Biochemist: This site on a VapC family toxin, from a type II toxin-antitoxin system of a Bacillota bacterium, sets aromatic rings beside acidic side chains. How does a nanobody cover the greasy surface while satisfying the polar groups around it?

The target sequence is: MIFVDTSALVAMADRSDYYHVPAADYLRSLTIAAGGLVITEYVLDYVLDETFTRLRLTIGHSPAAAFGNAIMTSNLYTVVNVDARIFRLAWGWFKKYDDKDFSFTDCTSFVVMKALKLEKAFTFDRHFAQAGFACCPGNDMG

The starting nanobody is: QVQLQESGGGLVQPGGSLRLSCAASGTLARLIVLGWYRQAPGKERELVASINKRRLTAYAESVEGRFTISRDNVKNTLYLQMNSLKPEDTAMYYCRDLDSGSWGQGTQVTVSS

Here is the predicted structure of the unmutated complex.
Amino acid sequence: MIFVDTSALVAMADRSDYYHVPAADYLRSLTIAAGGLVITEYVLDYVLDETFTRLRLTIGHSPAAAFGNAIMTSNLYTVVNVDARIFRLAWGWFKKYDDKDFSFTDCTSFVVMKALKLEKAFTFDRHFAQAGFACCPGNDMG
Amino acid sequence: QVQLQESGGGLVQPGGSLRLSCAASGTLARLIVLGWYRQAPGKERELVASINKRRLTAYAESVEGRFTISRDNVKNTLYLQMNSLKPEDTAMYYCRDLDSGSWGQGTQVTVSS
Repeated sequence: MIFVDTSALVAMADRSDYYHVPAADYLRSLTIAAGGLVITEYVLDYVLDETFTRLRLTIGHSPAAAFGNAIMTSNLYTVVNVDARIFRLAWGWFKKYDDKDFSFTDCTSFVVMKALKLEKAFTFDRHFAQAGFACCPGNDMG
Repeated sequence: QVQLQESGGGLVQPGGSLRLSCAASGTLARLIVLGWYRQAPGKERELVASINKRRLTAYAESVEGRFTISRDNVKNTLYLQMNSLKPEDTAMYYCRDLDSGSWGQGTQVTVSS
């Protein structure tokens, strides 16, 4: 299983995103079992809002809705709900590491990754490395 | 960009109550997790309460049981009900969007006899 962050999902959904090609290439390189792509409901909500805004402004409403429906119906994703336990643990992370500029959504992701013992994130966000996780894809492309 | 505006601060006697409001607006404002911070004279800012869109809440120990955070998702307004106020609750109170990092300008709460 690999955790998937907002930056990776947005990059896959928006062909004009700077990271679109490396995100698509990395996803194609993965052998993914059912439920092997882990996201939180916060990541999903954030991505849907962001891709809906980008795609609506450039190519219309229908492609954004289609992307969201694909995630919601795909057997490749595990969507973790942010319940009271995860929320309070994320509160602890957010307060403890206030010098790292982590968003609260990032802190919910880190809590889920720790709980599931995930060491790798599909992300282009350096905050995951700052939190002690491996960021994939790992190659820098200048 | 998220714009935040607090109101409802003032002077109150110990044991009294106040209700703070924070109006949130802005292009692409998602407002997934909102919080109240406070900064007492000579002290660092502290996060005192937070709430998500589904109204899950968390509180600092110093205010738990006395303060209640709430939100109106239709009006995009955040509230802090403060009961049983103590002199140590005297501070500038700020609302914040905990994902974007945006701050309000603050509203003063003074608890004094």

Structural biologist: That is a question of shape as well as charge. Every structure and binding effect here is computed, not measured in a laboratory. Numbering runs sequentially along each chain, not by an antibody scheme.

Biochemist: With the starting design as the incumbent, how does binder mutation Asp99Leu in CDR3 look for binding?

Structural biologist: Very poor; predicted binding deteriorates sharply. Asp99 rests against target Ser103 and hydrogen-bonds to the backbone of Phe104 and Thr105, and to the Thr105 side chain. The mutant has no reliable pose, probably because leucine's side chain cannot make those bonds.

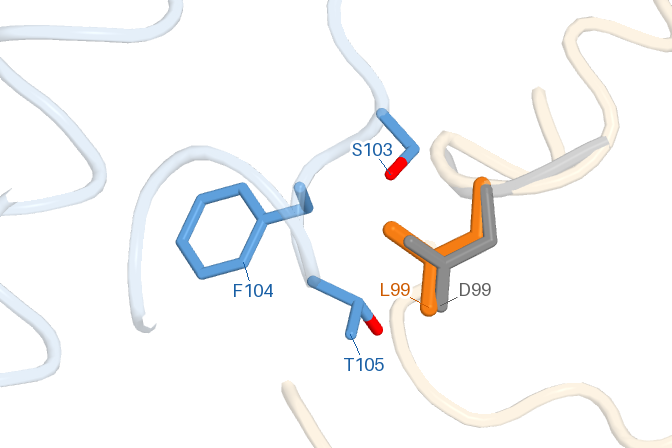
Asp99Leu overlaid on the incumbent's pose near target Ser103, Phe104 and Thr105, with the old side chain gray, the new orange and target residues blue. The close-ups each come from a single predicted structure, whose polar contacts are dashed; the text goes by what most predictions agree on, which may be fewer bonds.

Biochemist: Does the CDR1 mutant with Arg30Lys and Val33Arg hold the target more tightly?

Structural biologist: Seemingly not; its modelled grip loosens. Arg30 lies against target Tyr46 and Asp49 and forms a salt bridge with Glu50, while Val33 nestles against Tyr42, Phe87 and Phe104. No dependable pose emerges. Burying a charge among those rings may be costly, but either mutation could contribute.

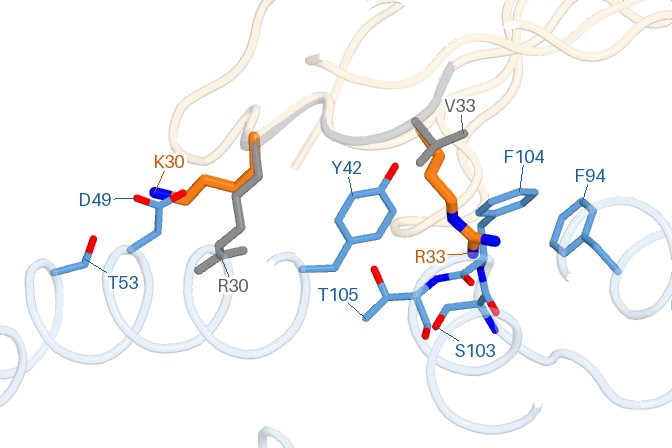
Val33Arg and Arg30Lys overlaid on the incumbent's pose, with target Tyr42, Asp49 and Phe104.

Biochemist: Do Ile32Lys in CDR1, with Thr57Trp and Ala58Met in CDR2, help or hurt?

Structural biologist: They hurt badly in the prediction. Ile32 leans on target Tyr42, Thr57 grazes Phe87 and Arg88, and Ala58 sits against Phe87 and Trp91. The mutant cannot be placed confidently. Added charge or bulk could disturb that packing, though the effects are inseparable.

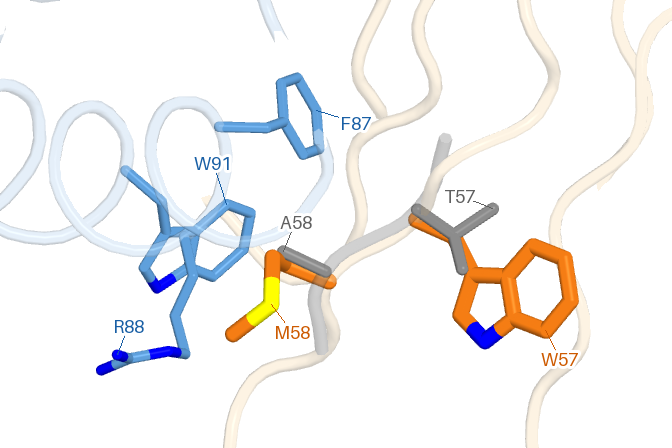
Ala58Met and Thr57Trp beside target Phe87, Arg88 and Trp91.

Biochemist: What is the expected outcome of Arg30Asn with Ala58Tyr?

Structural biologist: Probably greatly diminished binding, with no settled pose. Neutral asparagine cannot keep the salt bridge to target Glu50, and tyrosine may be too large for alanine's place against Phe87 and Trp91.

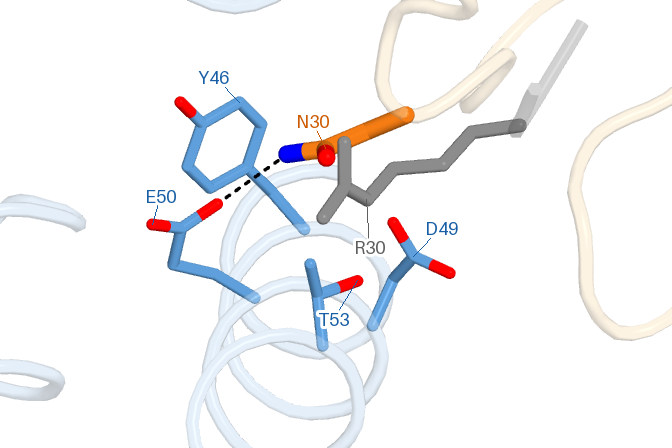
Arg30Asn near target Tyr46, Asp49 and Glu50.

Biochemist: How does Leu98Phe in CDR3 look?

Structural biologist: Very poor; computed binding falls steeply. Leu98 fits against target Phe94 and Phe104, and its backbone hydrogen-bonds to that of Phe104. With phenylalanine the pose becomes uncertain. Both residues are hydrophobic, so I infer that shape matters here.

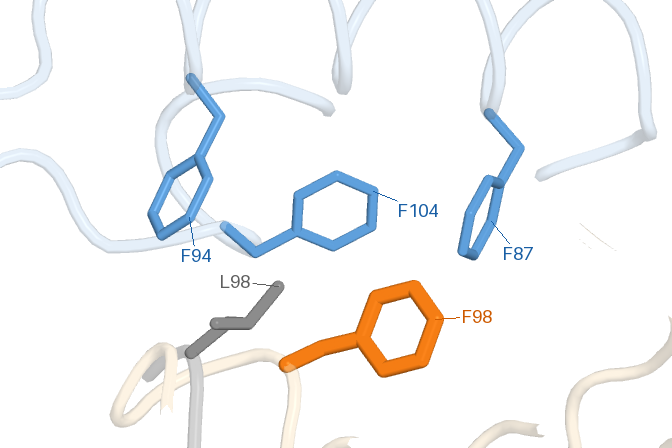
Leu98Phe among target Phe87, Phe94 and Phe104.

Biochemist: Does the mutant with Ile32Phe and, in CDR2, Ile51Leu grip more tightly?

Structural biologist: Seemingly not; the predicted hold weakens. Ile32 contacts target Tyr42, whereas Ile51 only brushes Phe87. There is no trustworthy new pose, and the old contacts do not reveal which mutation is responsible.

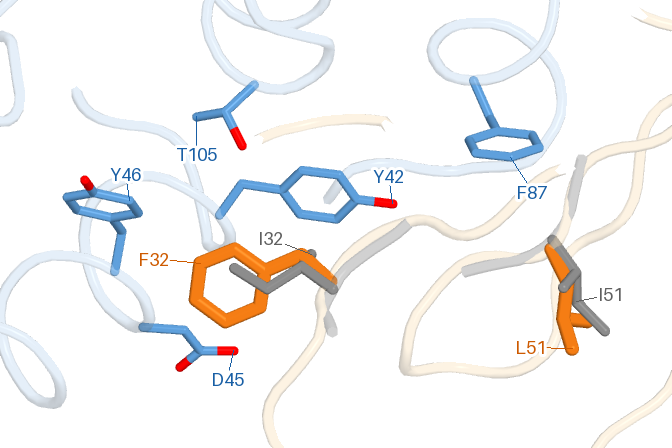
Ile32Phe and Ile51Leu with target Tyr42, Tyr46 and Phe87.

Biochemist: Does Val33Glu help or hurt?

Structural biologist: It hurts severely in the model, leaving no credible pose. Valine offers a compact hydrocarbon surface to target Tyr42, Phe87 and Phe104. A longer, charged glutamate would likely shed water there without finding a compensating partner.

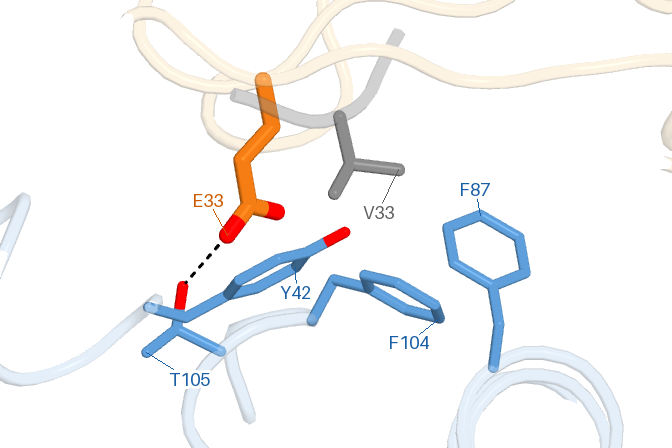
Val33Glu beside target Tyr42, Phe87 and Phe104.

Biochemist: What should we expect from Val33Leu, Leu98Phe and Asp99Gly together?

Structural biologist: Probably much weaker binding, and the placement is unresolved. Both hydrophobic contacts with target Phe104 change shape, and glycine has no side chain to bond with Thr105. Leu98Phe alone is already predicted to be damaging, so we learn little about the others.

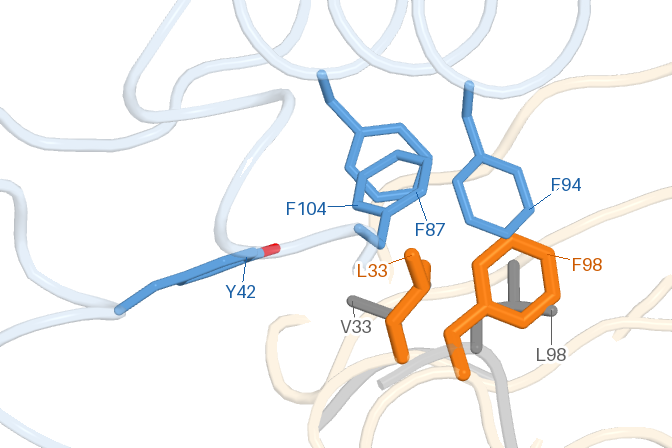
Leu98Phe and Val33Leu overlaid on the incumbent's pose, with target Tyr42, Phe87, Phe94 and Phe104.

Biochemist: How does Val33Glu look when paired with Leu98Phe?

Structural biologist: Very poor; modelled binding drops heavily, without a firm pose. The original valine and leucine both touch target Phe104, and neither replacement appears to rescue the other.

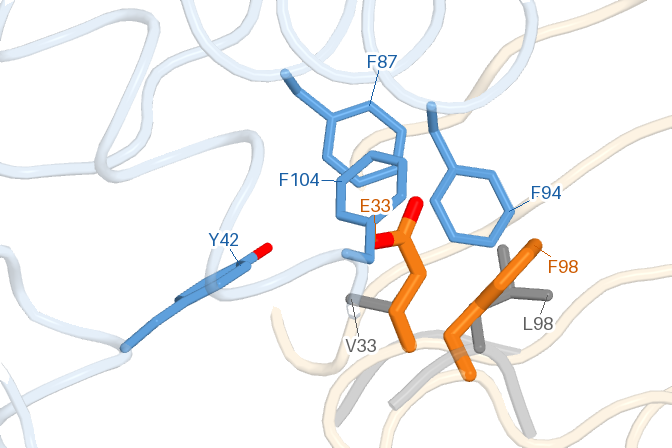
Val33Glu and Leu98Phe overlaid on the incumbent's pose, with target Tyr42, Phe87, Phe94 and Phe104.

Biochemist: Does the mutant with Val33Tyr and Asp99Val hold on more tightly?

Structural biologist: Seemingly not; its computed grip is far looser and its position doubtful. Tyrosine may crowd the target rings around binder position 33, while valine at 99 cannot reproduce aspartate's side-chain hydrogen bonding around target Thr105.

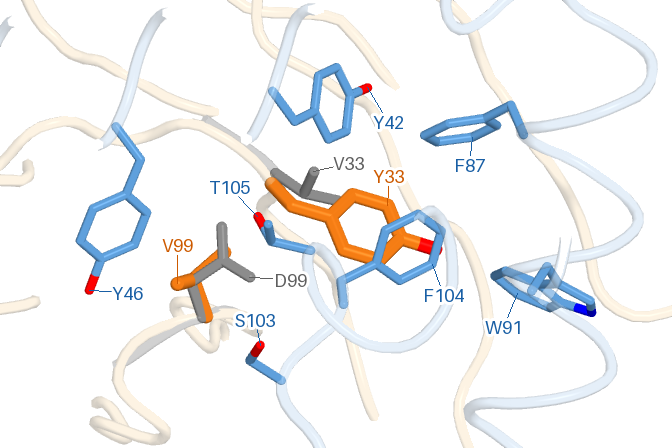
Asp99Val and Val33Tyr overlaid on the incumbent's pose, with target Tyr42, Phe87, Phe104 and Thr105.

Biochemist: Do Val33Leu and, in CDR2, Ser50Glu help or hurt?

Structural biologist: They are predicted to hurt greatly. Little Ser50 lies against target Trp91, where glutamate would bring bulk and charge, and leucine may overfill valine's space by Tyr42, Phe87 and Phe104. With no convincing pose, both remain suspects.

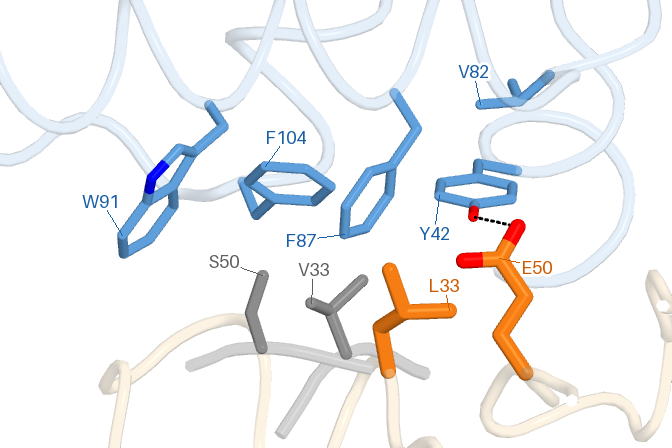
Val33Leu and Ser50Glu near target Tyr42, Phe87, Trp91 and Phe104.

Biochemist: What is the expected outcome of Leu28Met in CDR1 with Leu56Ile in CDR2?

Structural biologist: Probably improved binding, and this mutant becomes the incumbent. Met28 keeps leucine's contact with target Thr53, and Ile56 keeps those with Asp83, Ala84 and Phe87. Binder Thr57 gains a backbone hydrogen bond to target Arg88. Isoleucine's branching might settle that stretch of the loop, but neither mutation is tested alone.

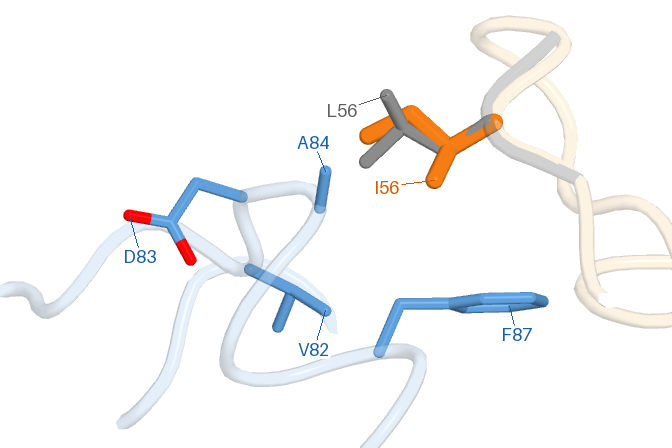
Leu56Ile beside target Asp83, Ala84 and Phe87.

Biochemist: On that incumbent, how does Leu98Ile look?

Structural biologist: Very poor; predicted binding declines drastically, and the pose is no longer secure. Isoleucine has leucine's size but branches nearer the backbone, which may spoil the fit against target Phe94 and Phe104 or the backbone bond to Phe104. As with phenylalanine, greasiness seems insufficient.

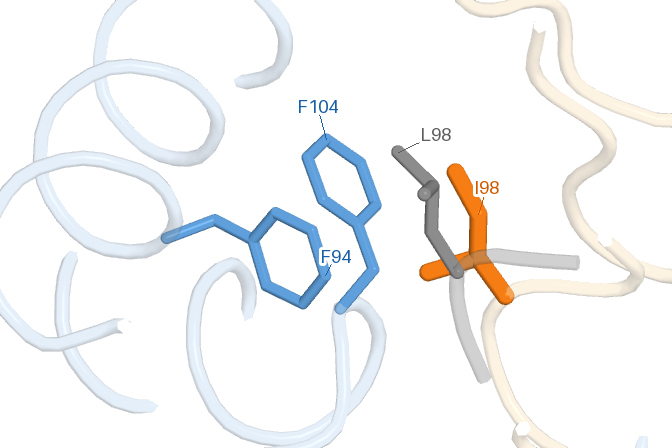
Leu98Ile against target Phe94 and Phe104.

Biochemist: Does the mutant with Arg30Lys, Asn52Phe and Asp99His bind more tightly?

Structural biologist: Seemingly not; the modelled hold is much weaker, with no clear docking position. In this incumbent, Arg30 forms salt bridges with target Asp45 and Asp49. Asn52, in CDR2, hydrogen-bonds to target Tyr42 and touches Phe87. Phenylalanine cannot keep that bond, and histidine may fit poorly beside target Thr105, but the blame cannot be divided.

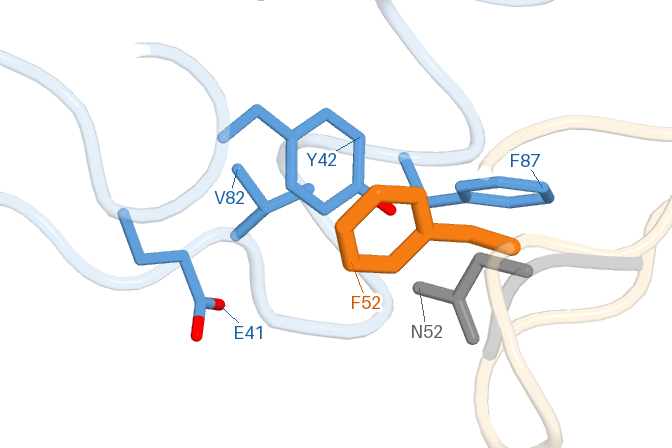
Asn52Phe overlaid on the incumbent's pose, with target Glu41, Tyr42 and Phe87.

Biochemist: Do Ile56Glu and Asp99Glu help or hurt?

Structural biologist: They hurt a great deal, by prediction, and no pose is well supported. Glu56 would put a negative charge near target Asp83 in place of hydrophobic contact with Ala84 and Phe87. Glu99 keeps its charge, but may overreach the target's Phe104 and Thr105 backbone.

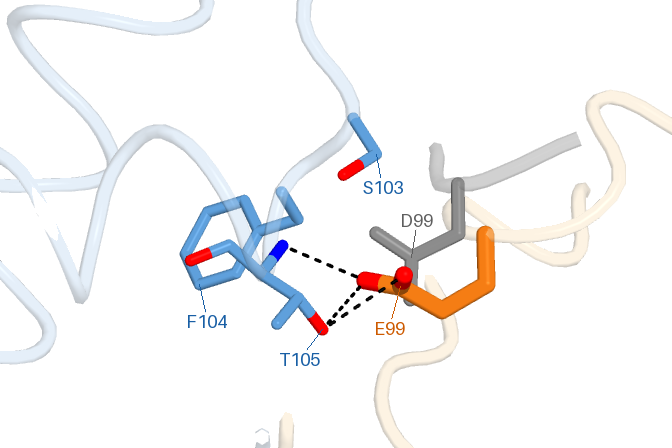
Asp99Glu near target Ser103, Phe104 and Thr105.

Biochemist: What is the expected outcome of Asn52Asp?

Structural biologist: Probably greatly improved binding, making this the incumbent. Like asparagine, Asp52 hydrogen-bonds to target Tyr42 and lies against Tyr42 and Phe87. Binder Arg30 loses its salt bridge to target Asp45, so the contacts do not explain the gain. Possibly a carboxylate of the same size accepts a stronger bond from the tyrosine hydroxyl.

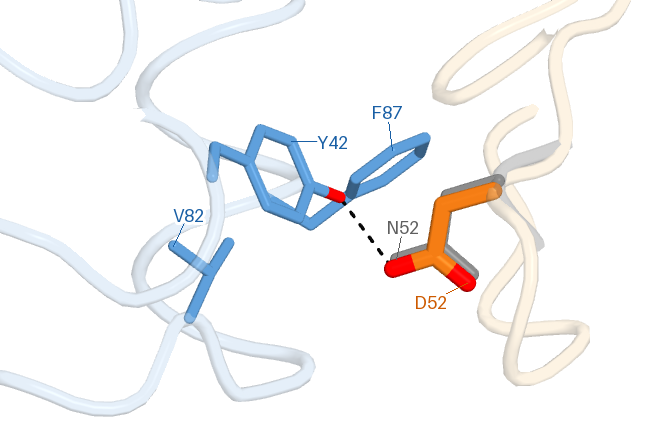
Asn52Asp with target Tyr42, Val82 and Phe87.

Biochemist: How do Ser50Ala, Asp99Asn and, in CDR3, Gly101Arg look together?

Structural biologist: Promising; predicted binding improves, and all three pass into the incumbent. Ala50 retains contact with target Trp91 and adds Phe87. Asn99 preserves the hydrogen bonds to target Phe104 and Thr105, though not the contact with Ser103. Where glycine had no steady partner, binder Arg101 forms a salt bridge with target Asp101. Binder Arg30 also leaves target Tyr46. No single mutation can claim the gain, but position 99 apparently needs short, polar geometry more than charge.

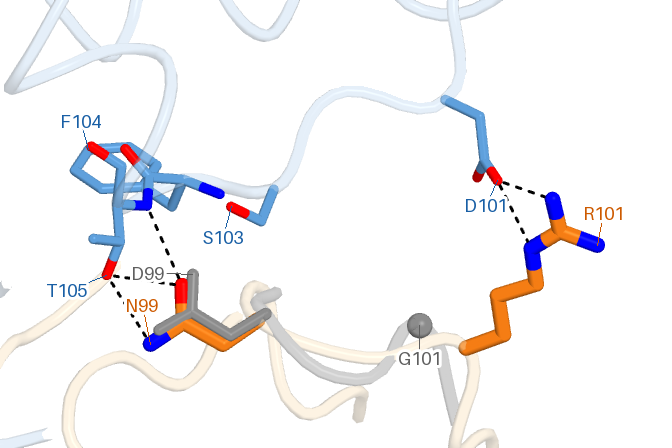
Asp99Asn and Gly101Arg beside target Asp101, Ser103, Phe104 and Thr105.

Biochemist: Does the mutant with Val33Leu and Ile51Trp hold on more tightly?

Structural biologist: Seemingly not; its predicted grip slackens greatly, and its pose is unreliable. Leucine may crowd target Tyr42, Phe87 and Phe104. Ile51 hardly reaches target Phe87, so tryptophan might instead disturb the nanobody's own packing.

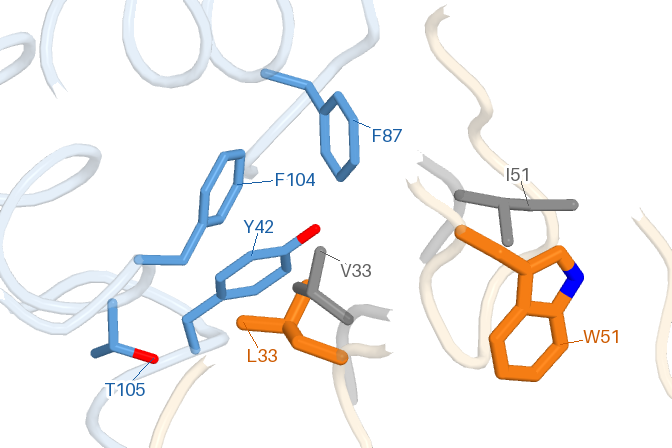
Val33Leu and Ile51Trp near target Tyr42, Phe87 and Phe104.

Biochemist: Which design comes out best overall?

Structural biologist: The incumbent carrying Leu28Met, Ser50Ala, Asn52Asp, Leu56Ile, Asp99Asn and Gly101Arg. It is predicted to bind far better than the start, with a confidently modelled interface.

Its sequence is: QVQLQESGGGLVQPGGSLRLSCAASGTMARLIVLGWYRQAPGKERELVAAIDKRRITAYAESVEGRFTISRDNVKNTLYLQMNSLKPEDTAMYYCRDLNSRSWGQGTQVTVSS

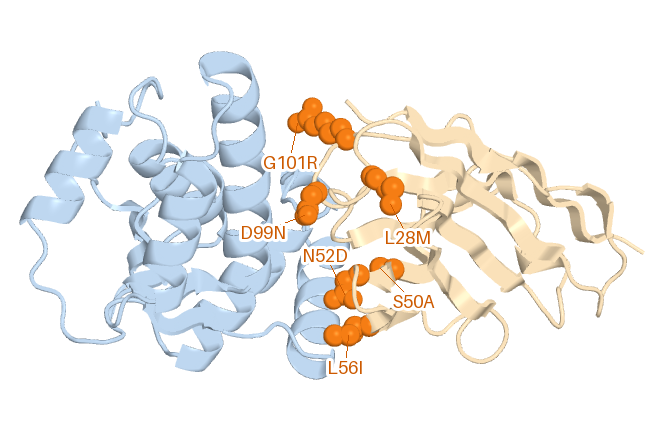
The whole final complex, with the target pale blue, the binder pale orange and side chains that differ from the start as orange spheres.

Biochemist: So what does this target want from a binder?

Structural biologist: The predictions favor closely fitting aliphatic side chains over the target's Tyr42, Phe87, Trp91, Phe94 and Phe104. On the binder, that means Val33 and Leu98, supported by Ile32, framework Leu47 and Ile56, with small alanines at 50 and 58.

They also favor short polar residues: aspartate at binder position 52 for target Tyr42, and asparagine or aspartate at 99 for the Phe104 backbone and Thr105. Around these, binder Arg30, Arg54 and Arg101 pair with target Asp49, Glu41 and Asp101, respectively.

The clearest things to avoid, according to the models, are glutamate at 33, a ring or beta-branching at 98, and a side chain like leucine that cannot hydrogen-bond at 99. Extra bulk at 33, 50 or 58 also looks unfavorable, though that evidence comes from combined mutations.